# Antibody mutations at the interface with a DUF5615 domain-containing protein

The target is a DUF5615 domain-containing protein from the Terrabacteria group.

Target sequence: MKLLLDEMWPPDIAVQLRRHGHDVDAVAARADFRTQPDPVVWAVAQHEARVIVTENVPDFRQMALEYQSQGRVHAGLIFTNNRRHPRHDRRTAGRLVTALLALLASTAVMTGREHWLD

Starting antibody Fv, numbered sequentially along each chain: VH: QVQLQQSGAEVKKPGESLKISCKGSGYTFTDNEIGWVRQMPGKGLEWMGIINPYYDLIRYSPSFQGQVTISADKSISTAYMQWSSLKASDTAMYYCARLGSYGDDDDDDDSEDAIDIWGQGTMVTVSS VL: DIQMTQSPSTLSASVGDRVTITCRASQSIDDDLAWYQQKPGKAPKLLIYQASNLYSGVPSRFSGSESGTEFTLTISSLQPDDFATYYCQQYYSMSRTFGQGTKLEIK

Folding the sequences together gives this model.
Amino acid sequence: MKLLLDEMWPPDIAVQLRRHGHDVDAVAARADFRTQPDPVVWAVAQHEARVIVTENVPDFRQMALEYQSQGRVHAGLIFTNNRRHPRHDRRTAGRLVTALLALLASTAVMTGREHWLD
Amino acid sequence: QVQLQQSGAEVKKPGESLKISCKGSGYTFTDNEIGWVRQMPGKGLEWMGIINPYYDLIRYSPSFQGQVTISADKSISTAYMQWSSLKASDTAMYYCARLGSYGDDDDDDDSEDAIDIWGQGTMVTVSS
Amino acid sequence: DIQMTQSPSTLSASVGDRVTITCRASQSIDDDLAWYQQKPGKAPKLLIYQASNLYSGVPSRFSGSESGTEFTLTISSLQPDDFATYYCQQYYSMSRTFGQGTKLEIK
């Protein structure tokens, strides 16, 4: 399973996950993505077979439905929100690393699916 | 006392650059995200974008992407909005906005992601 | 983007009246909705967050409720200080869309 963190997450999360041997990229770490809209992030994620980690549930869900309406299977979506993982809490980055490592160590299949991060 | 203090009113000509500021005081500046809201004369409120000043992460509303630059200097507890080339249609009141936080305890001292503190506003007038 | 449709655009009322203002979301936003009050020449102020939670220091005559995608701000007995423009805002999505506003005027 390969991940792509959206632009609202610090790139250090991706760095920590890569140190544990996982293929994880972050929109915020790529200067070519810095001002790009969500459809570009979606297209790159599908091309690279990356599961998107995002708080932007409505927009990415809509893109996934559009993809499925065309008979296509997306790489998967991992959702969270500010209630589950508060952005203002300095411990959130470490907790996200722990939660994502647990998911990456599992046999879960994300292809065509949505998953809410615990 | 928690407050956001914005720079003073600006009168500019089309094509000029501008950088306005928003200084947070009475709280730890990096603990909260700072947003920006536009209000054109006689019109409603429009969300422009947000910065997380701890991580320096920025997201723009689609209508404002590429139109302005949002930034922050956490060493002086200040957020900024910048135009490289002003247009007459940029004439508006600009508010900075502190987003609240989710507490561990059942809504005590919470305002969630609502705007709990507003700056006083910076009036920007762009005329030939 | 999630559209927030606010009604009415203008409301005339007398002191002591019960006033309701509505805001309809174009899709589900859970309870991630705020209400703001703005007086002329002033910054807005937070009244309600999470659709129905009264912000600290806001008078108890203000209340918020929701039913599906429809959200309502109620002022139980209008006071002179309440003549202002009111805005809803969704914060469920990153677009954080405002309603167009309701101007509450003295009758």

All structures and effects described here come from computation, and none is measured by experiment.

## Round 1. Heavy-chain E33P

Heavy-chain Glu33, in CDR-H1, lies against Arg87 of a target loop and forms a salt bridge with it. The predicted change in binding with E33P is a large decrease. The variant cannot be placed reliably on the target, so its contacts are unknown. Proline removes the negative charge and constrains the backbone, and either effect could be responsible.

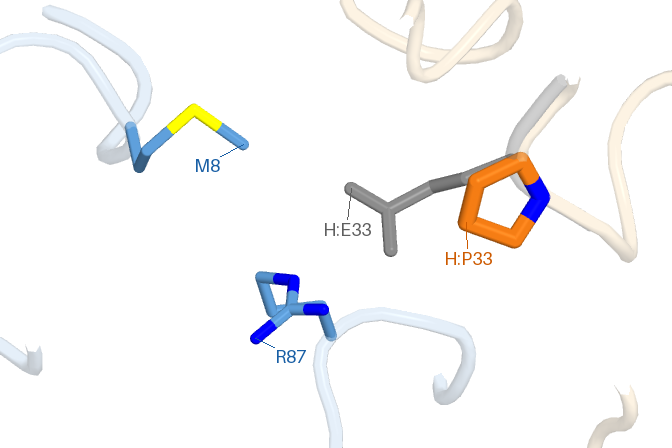
Heavy-chain E33P, overlaid on the earlier design's pose near target Met8 and Arg87, with the old side chain gray, the new one orange and target residues blue. In every panel, a dashed line is a polar contact in that particular model; some don't hold up in repeat predictions, and the text doesn't count them.

## Round 2. Heavy-chain Y54A

Heavy-chain Tyr54, in CDR-H2, rests against target Arg90. The Y54A form is predicted to perform far worse than the current lead, which is still the starting design. No dependable binding mode emerges. An aromatic ring offers arginine a broad, electron-rich face, which the methyl group of alanine probably cannot replace.

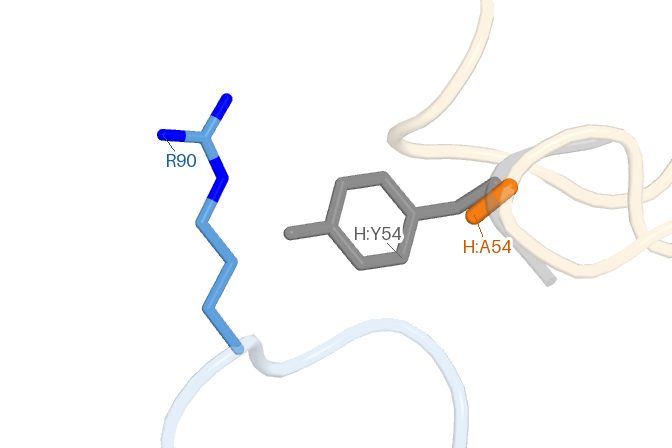
Heavy-chain Y54A beside target Arg90.

## Round 3. Heavy-chain Y102R

In CDR-H3, heavy-chain Tyr102 contacts target Asn82 and Arg83, while its backbone hydrogen-bonds to target His88. Y102R likely leaves complex formation about the same, and the lead is unchanged.

Arginine keeps the backbone bond but gives up both side-chain contacts. Heavy-chain Asp113 also loses its packing against target Asn82, while heavy-chain Ile50 gains contact with target Met8. The tyrosine ring appears dispensable here, perhaps because the main chain supplies the more useful interaction.

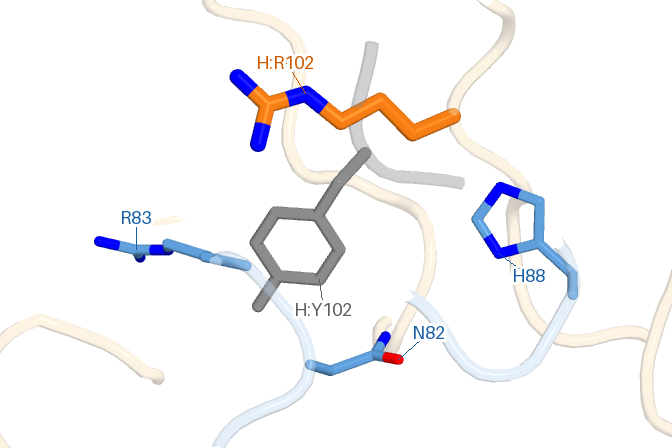
Heavy-chain Y102R with target Asn82, Arg83 and His88.

## Round 4. Heavy-chain T28L, Y102F and D113K with light-chain D31P

Heavy-chain Thr28, in CDR-H1, has no consistent target contact, and Tyr102 sits as just described. Heavy-chain Asp113, in CDR-H3, packs and hydrogen-bonds with target Asn82 and pairs with target Arg87. Light-chain Asp31, in CDR-L1, pairs with target Arg83. For the variant combining T28L, Y102F, D113K and D31P, predicted affinity declines sharply.

Its position on the target is uncertain, and no single mutation can be blamed. Removing two acidic partners of target arginines, and reversing the charge of one, is a plausible cause.

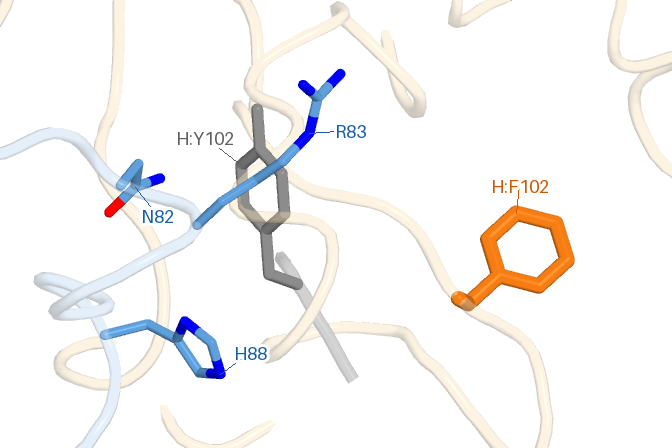
Heavy-chain Y102F, overlaid on the earlier design's pose near target Asn82, Arg83 and His88.

## Round 5. Heavy-chain R59Y

Heavy-chain Arg59, in CDR-H2, lies along target Glu7 and Met8 and forms salt bridges with target Glu7 and Asp38. With R59Y, modelled binding weakens.

Tyrosine still touches Glu7 and Met8 and adds a hydrogen bond to target Asn56, but both salt bridges disappear. This acidic patch seems to favor a positive charge over a neutral ring that covers similar ground.

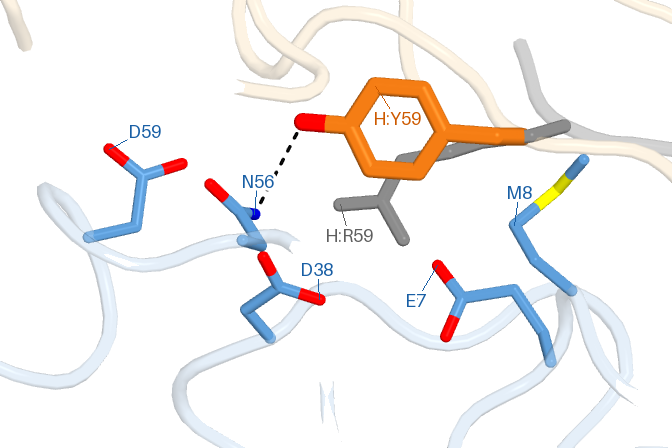
Heavy-chain R59Y among target Glu7, Met8, Asp38, Asn56 and Asp59.

## Round 6. Light-chain S93T

Light-chain Ser93, in CDR-L3, sits against Pro58 in a target helix. Following S93T, predicted affinity falls far below that of the current lead. The model finds no convincing arrangement of the complex. Threonine adds only a methyl group, but branching so near the backbone may crowd the site or alter the loop's shape.

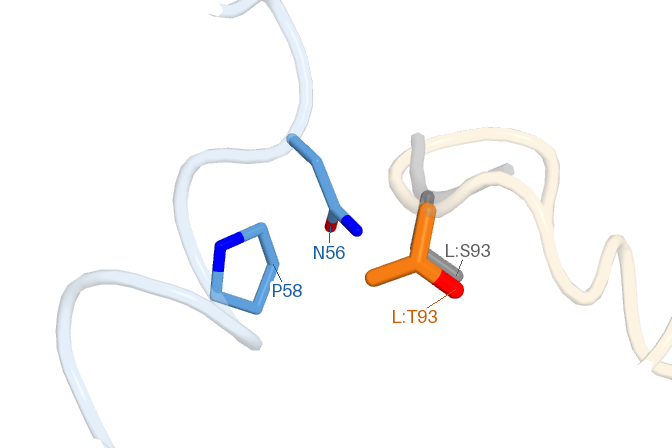
Light-chain S93T near target Asn56 and Pro58.

## Round 7. Light-chain S93G

S93G removes the side chain of the same light-chain serine that rests on target Pro58. The computed change in binding is an increase, and this variant becomes the current lead.

Gly93 itself only grazes target Glu55. Elsewhere, light-chain Met94 gains contact with Glu55, and light-chain Gln50 forms a hydrogen bond to target Arg83. The benefit is probably indirect, with a more flexible loop letting other residues settle against the target.

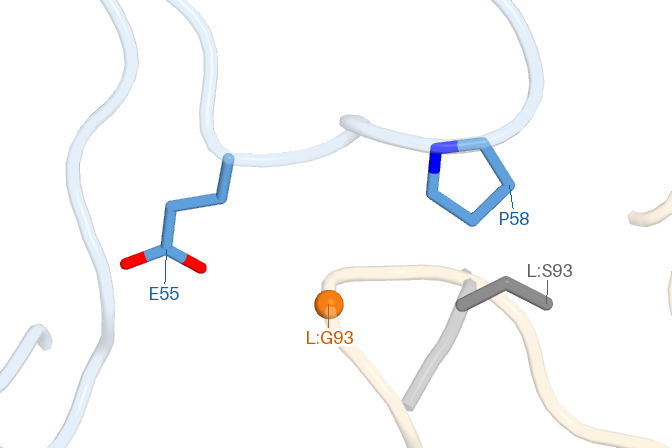
Light-chain S93G with target Glu55 and Pro58.

## Round 8. Light-chain G93R

G93R places a long, basic side chain at light-chain position 93, where glycine just brushes target Glu55. The G93R form is expected to perform worse than the current lead, so glycine stays.

Arginine reaches target Val57, Asn81 and Trp116 and hydrogen-bonds to the backbone of target Thr80, while light-chain Met94 loses contact with target Asn56. In this setting the arginine makes no salt bridge, so its new contacts may not repay the cost of partly burying a charge and disturbing its neighbor.

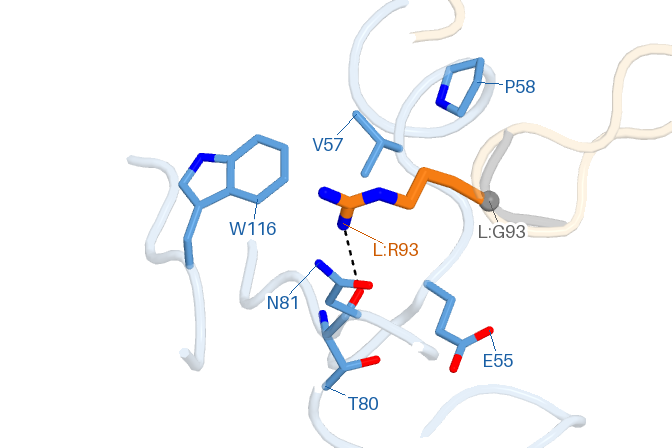
Light-chain G93R with target Glu55, Val57, Pro58, Thr80, Asn81 and Trp116.

## Round 9. Heavy-chain G103R

Heavy-chain Gly103, in CDR-H3, makes marginal contact with target His88. G103R likely leaves complex formation essentially unaffected and is not carried forward. The arginine finds no lasting partner and may face solvent. The backbone bond from heavy-chain Tyr102 to His88 is lost at no evident cost, so that bond is apparently not essential either.

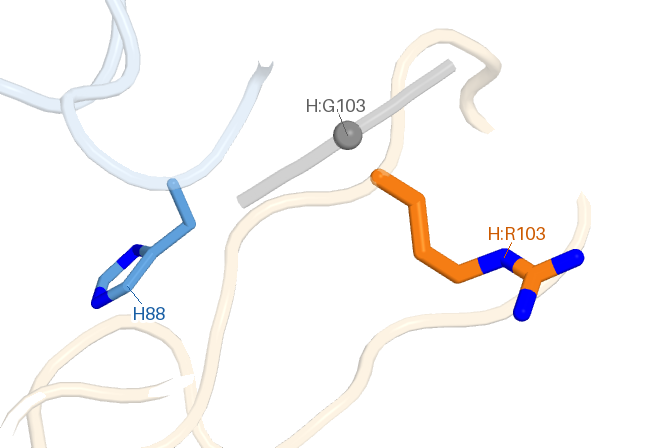
Heavy-chain G103R near target His88.

## Round 10. Heavy-chain S101R with light-chain Q50R, Y92W and G93R

Heavy-chain Ser101, in CDR-H3, touches target His88, and light-chain Gln50, in CDR-L2, hydrogen-bonds to target Arg83. In CDR-L3, Tyr92 lies on target Pro58 and Gly93 skims target Glu55. For the variant combining S101R, Q50R, Y92W and G93R, predicted affinity improves, and all four mutations enter the current lead.

Heavy-chain Arg101 stays against His88, and the larger ring of light-chain Trp92 covers target Val57 as well as Pro58. Light-chain Arg93 repeats its contacts from round 8 and now adds a salt bridge to target Asp118. Light-chain Arg50, however, brings a like charge close to Arg83. Elsewhere, heavy-chain Asn52 hydrogen-bonds to the backbone of target Arg87, light-chain Met94 touches that arginine, and heavy-chain Gln65 meets target Pro37.

Charge pairing with Asp118 could explain why Arg93 is acceptable here although unfavorable alone, but the gain cannot be assigned to any one mutation.

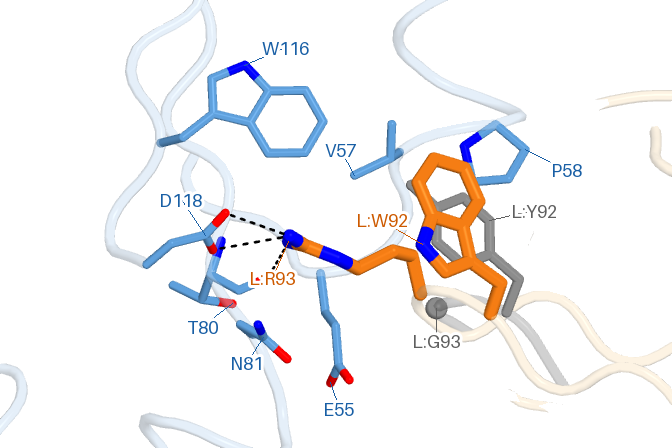
Light-chain G93R and Y92W with target Glu55, Val57, Pro58, Thr80, Asn81, Trp116 and Asp118.

## Round 11. Heavy-chain T30N

In the current lead, heavy-chain Thr30 of CDR-H1 hydrogen-bonds to target Arg90. With T30N, predicted binding holds steady, and threonine is retained. Asparagine makes only glancing contact with Arg90. The lost bond probably matters little because heavy-chain Asp31 and Tyr54 also engage that arginine.

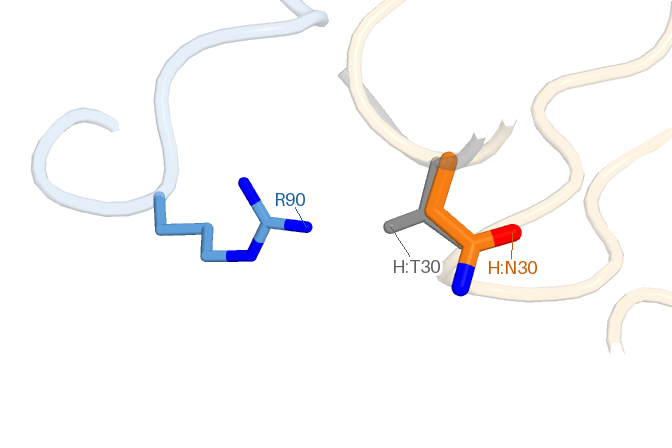
Heavy-chain T30N beside target Arg90.

## Round 12. Light-chain R93H

Light-chain Arg93 contacts target Val57, Asn81 and Trp116, hydrogen-bonds to the Thr80 backbone and pairs with Asp118. Following R93H, computed affinity drops steeply relative to the current lead.

Histidine instead touches target Pro58 and hydrogen-bonds to target Asn56 and Asp59. Light-chain Trp92 loses Pro58, heavy-chain Arg59 loses a salt bridge to target Asp59, and heavy-chain Gln65 leaves target Pro37. A new salt bridge between light-chain Asp30 and target Arg83 evidently does not compensate. Shorter and mostly uncharged, histidine seems unable to reach Asp118 and may displace its neighbors.

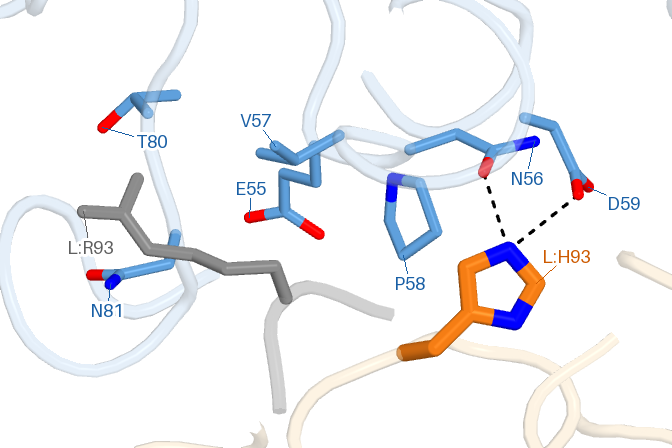
Light-chain R93H with target Glu55, Asn56, Val57, Pro58, Asp59, Thr80 and Asn81.

## Round 13. Heavy-chain I58Y

Heavy-chain Ile58, in CDR-H2, is only loosely in touch with target Glu7 and Met8. The predicted change in binding with I58Y is an increase, making this variant the current lead.

Tyrosine lies against Arg34 in a target helix. Light-chain Arg93 also gains contact with target Glu55, while light-chain Ser95 draws away from target Pro58. As at heavy-chain position 54, an aromatic face appears to suit a target arginine.

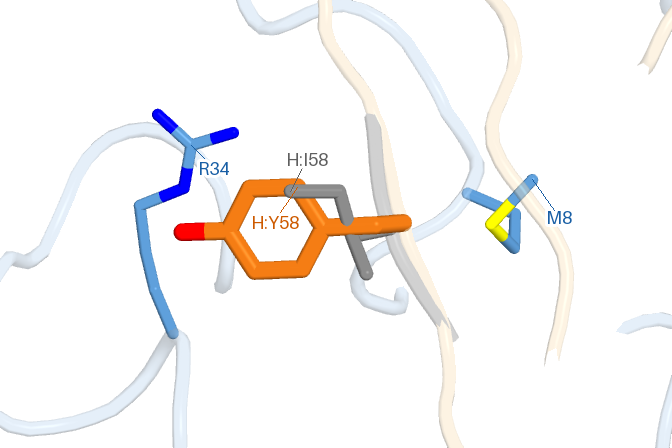
Heavy-chain I58Y with target Met8 and Arg34.

## Round 14. Heavy-chain D56N, Y58W and R101T with light-chain R93Y

In CDR-H2, the backbone of heavy-chain Asp56 hydrogen-bonds to target Arg34, against which Tyr58 rests. Heavy-chain Arg101 packs and hydrogen-bonds with target His88, and light-chain Arg93 extends to target Thr80 and Asp118. The form carrying D56N, Y58W, R101T and R93Y is predicted to perform far worse than the current lead.

Heavy-chain Asn56 and Trp58 preserve the Arg34 contacts, while Thr101 touches His88 without a hydrogen bond. Light-chain Tyr93 keeps the arginine's packing and hydrogen-bonds to target Asn81, but loses the links to Thr80 and Asp118. Heavy-chain Asn52 also releases the target Arg87 backbone. With packing largely intact, lost polar interactions are the likelier explanation, though the mutations cannot be separated.

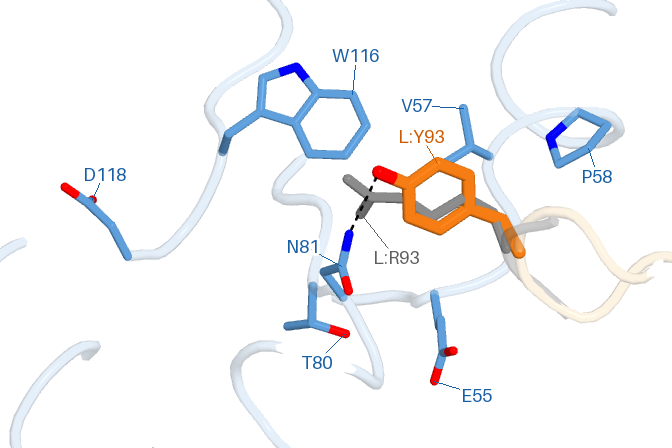
Light-chain R93Y with target Glu55, Val57, Pro58, Thr80, Asn81, Trp116 and Asp118.

## Round 15. Light-chain M94N

Light-chain Met94, in CDR-L3, nestles against target Met8, Glu55 and Asn56. M94N is predicted to disfavor complex formation strongly.

Asparagine keeps only the Glu55 contact. Light-chain Arg93 loses its own contact with Glu55, and light-chain Ser95 returns to target Pro58. A short amide is probably a poor substitute for a flexible, nonpolar chain that reaches the target's methionine.

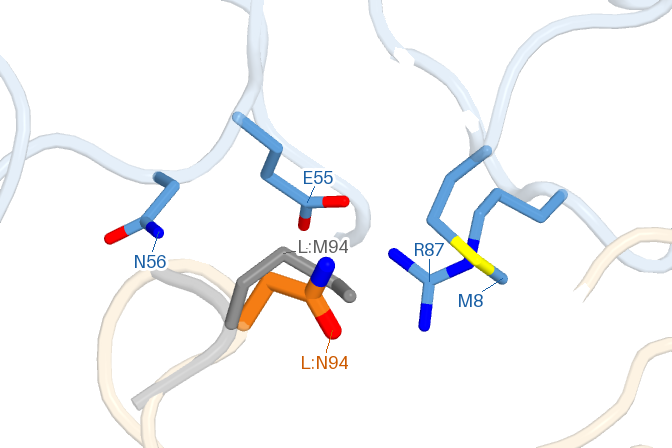
Light-chain M94N with target Met8, Glu55, Asn56 and Arg87.

## Round 16. Light-chain S95Y

Light-chain Ser95, also in CDR-L3, lies at the fringe of target Pro58. For the S95Y variant, modelled affinity declines.

The ring merely brushes target Asp59. Heavy-chain Asp113 escapes a like-charge approach to target Glu55 but loses its salt bridge to target Arg87. The added bulk may shift the interface while contributing little of its own.

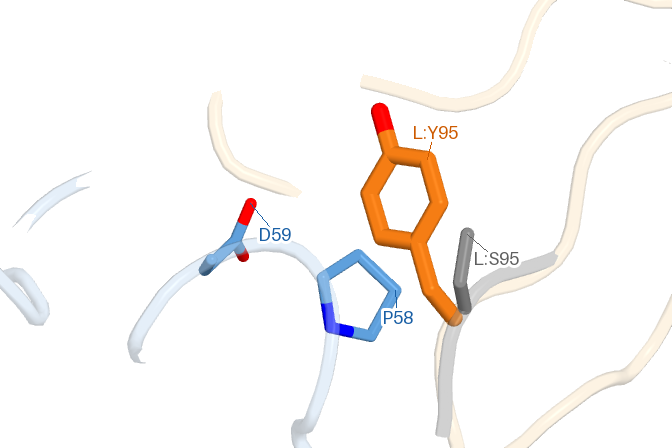
Light-chain S95Y near target Pro58 and Asp59.

## Round 17. Heavy-chain T30P, Y54R, Y58G and D113E

Heavy-chain Thr30 and Tyr54 engage target Arg90, and Tyr58 lies on target Arg34. Heavy-chain Asp113 hydrogen-bonds to target Asn82 and pairs with Arg87, close to Glu55. With T30P, Y54R, Y58G and D113E together, predicted binding weakens greatly.

No trustworthy model of the complex results, and the individual effects are unresolved. Losing both aromatic partners of target arginines, and placing a positive charge beside Arg90, would be consistent with rounds 2 and 13.

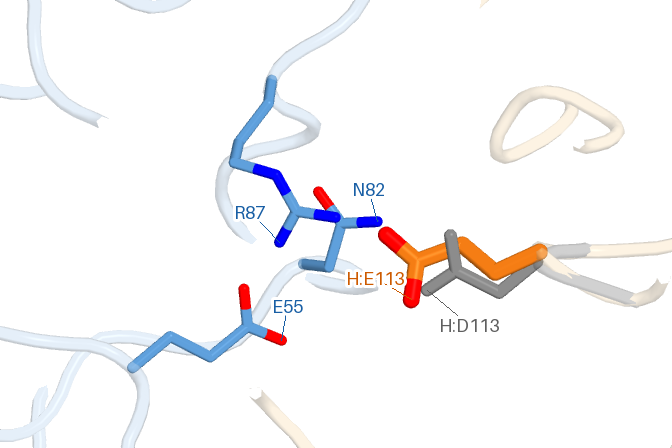
Heavy-chain D113E, overlaid on the earlier design's pose near target Glu55, Asn82 and Arg87.

## The resulting design and the target's preferences

The best design is the lead from round 13, carrying heavy-chain I58Y and S101R and light-chain Q50R, Y92W and S93R, the last by way of glycine. It is predicted to bind far better than the starting antibody, and its interface is modelled with confidence.

Final sequence: VH: QVQLQQSGAEVKKPGESLKISCKGSGYTFTDNEIGWVRQMPGKGLEWMGIINPYYDLYRYSPSFQGQVTISADKSISTAYMQWSSLKASDTAMYYCARLGRYGDDDDDDDSEDAIDIWGQGTMVTVSS VL: DIQMTQSPSTLSASVGDRVTITCRASQSIDDDLAWYQQKPGKAPKLLIYRASNLYSGVPSRFSGSESGTEFTLTISSLQPDDFATYYCQQYWRMSRTFGQGTKLEIK

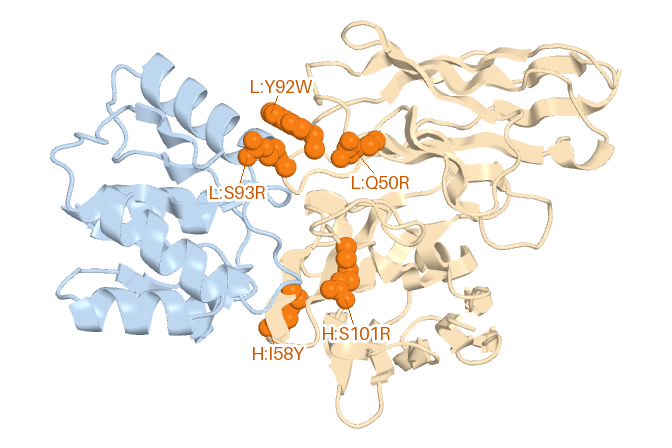
The whole final complex, with the target pale blue, the binder pale orange and side chains that differ from the start as orange spheres.

The predictions favor meeting the target's arginines with acids and aromatic rings. Heavy-chain Glu33 and Asp113 pair with target Arg87, heavy-chain Asp31 with Arg90, and light-chain Asp31 and Asp32 with Arg83. Heavy-chain Tyr54 and Tyr58 cover target Arg90 and Arg34, respectively. Single mutations support the choices at heavy-chain positions 33, 54 and 58, whereas the other acids are tested only in combinations or not at all.

The target's acidic sites favor long, basic partners. Heavy-chain Arg59 serves target Glu7, Asp38 and Asp59, and light-chain Arg93 is favored in the setting where it reaches target Asp118. Nonpolar contact completes the interface, with light-chain Met94 against target Met8, the untested heavy-chain Leu57 along target Met8 to Pro10, and light-chain Trp92 over target Val57 and Pro58.

Heavy-chain positions 30, 102 and 103 tolerate the single substitutions tried, without gain. The predictions argue against removing the charge at heavy-chain 33 or 59, stripping the ring from heavy-chain 54, placing threonine or histidine at light-chain 93, putting a short polar residue at light-chain 94, or adding bulk at light-chain 95.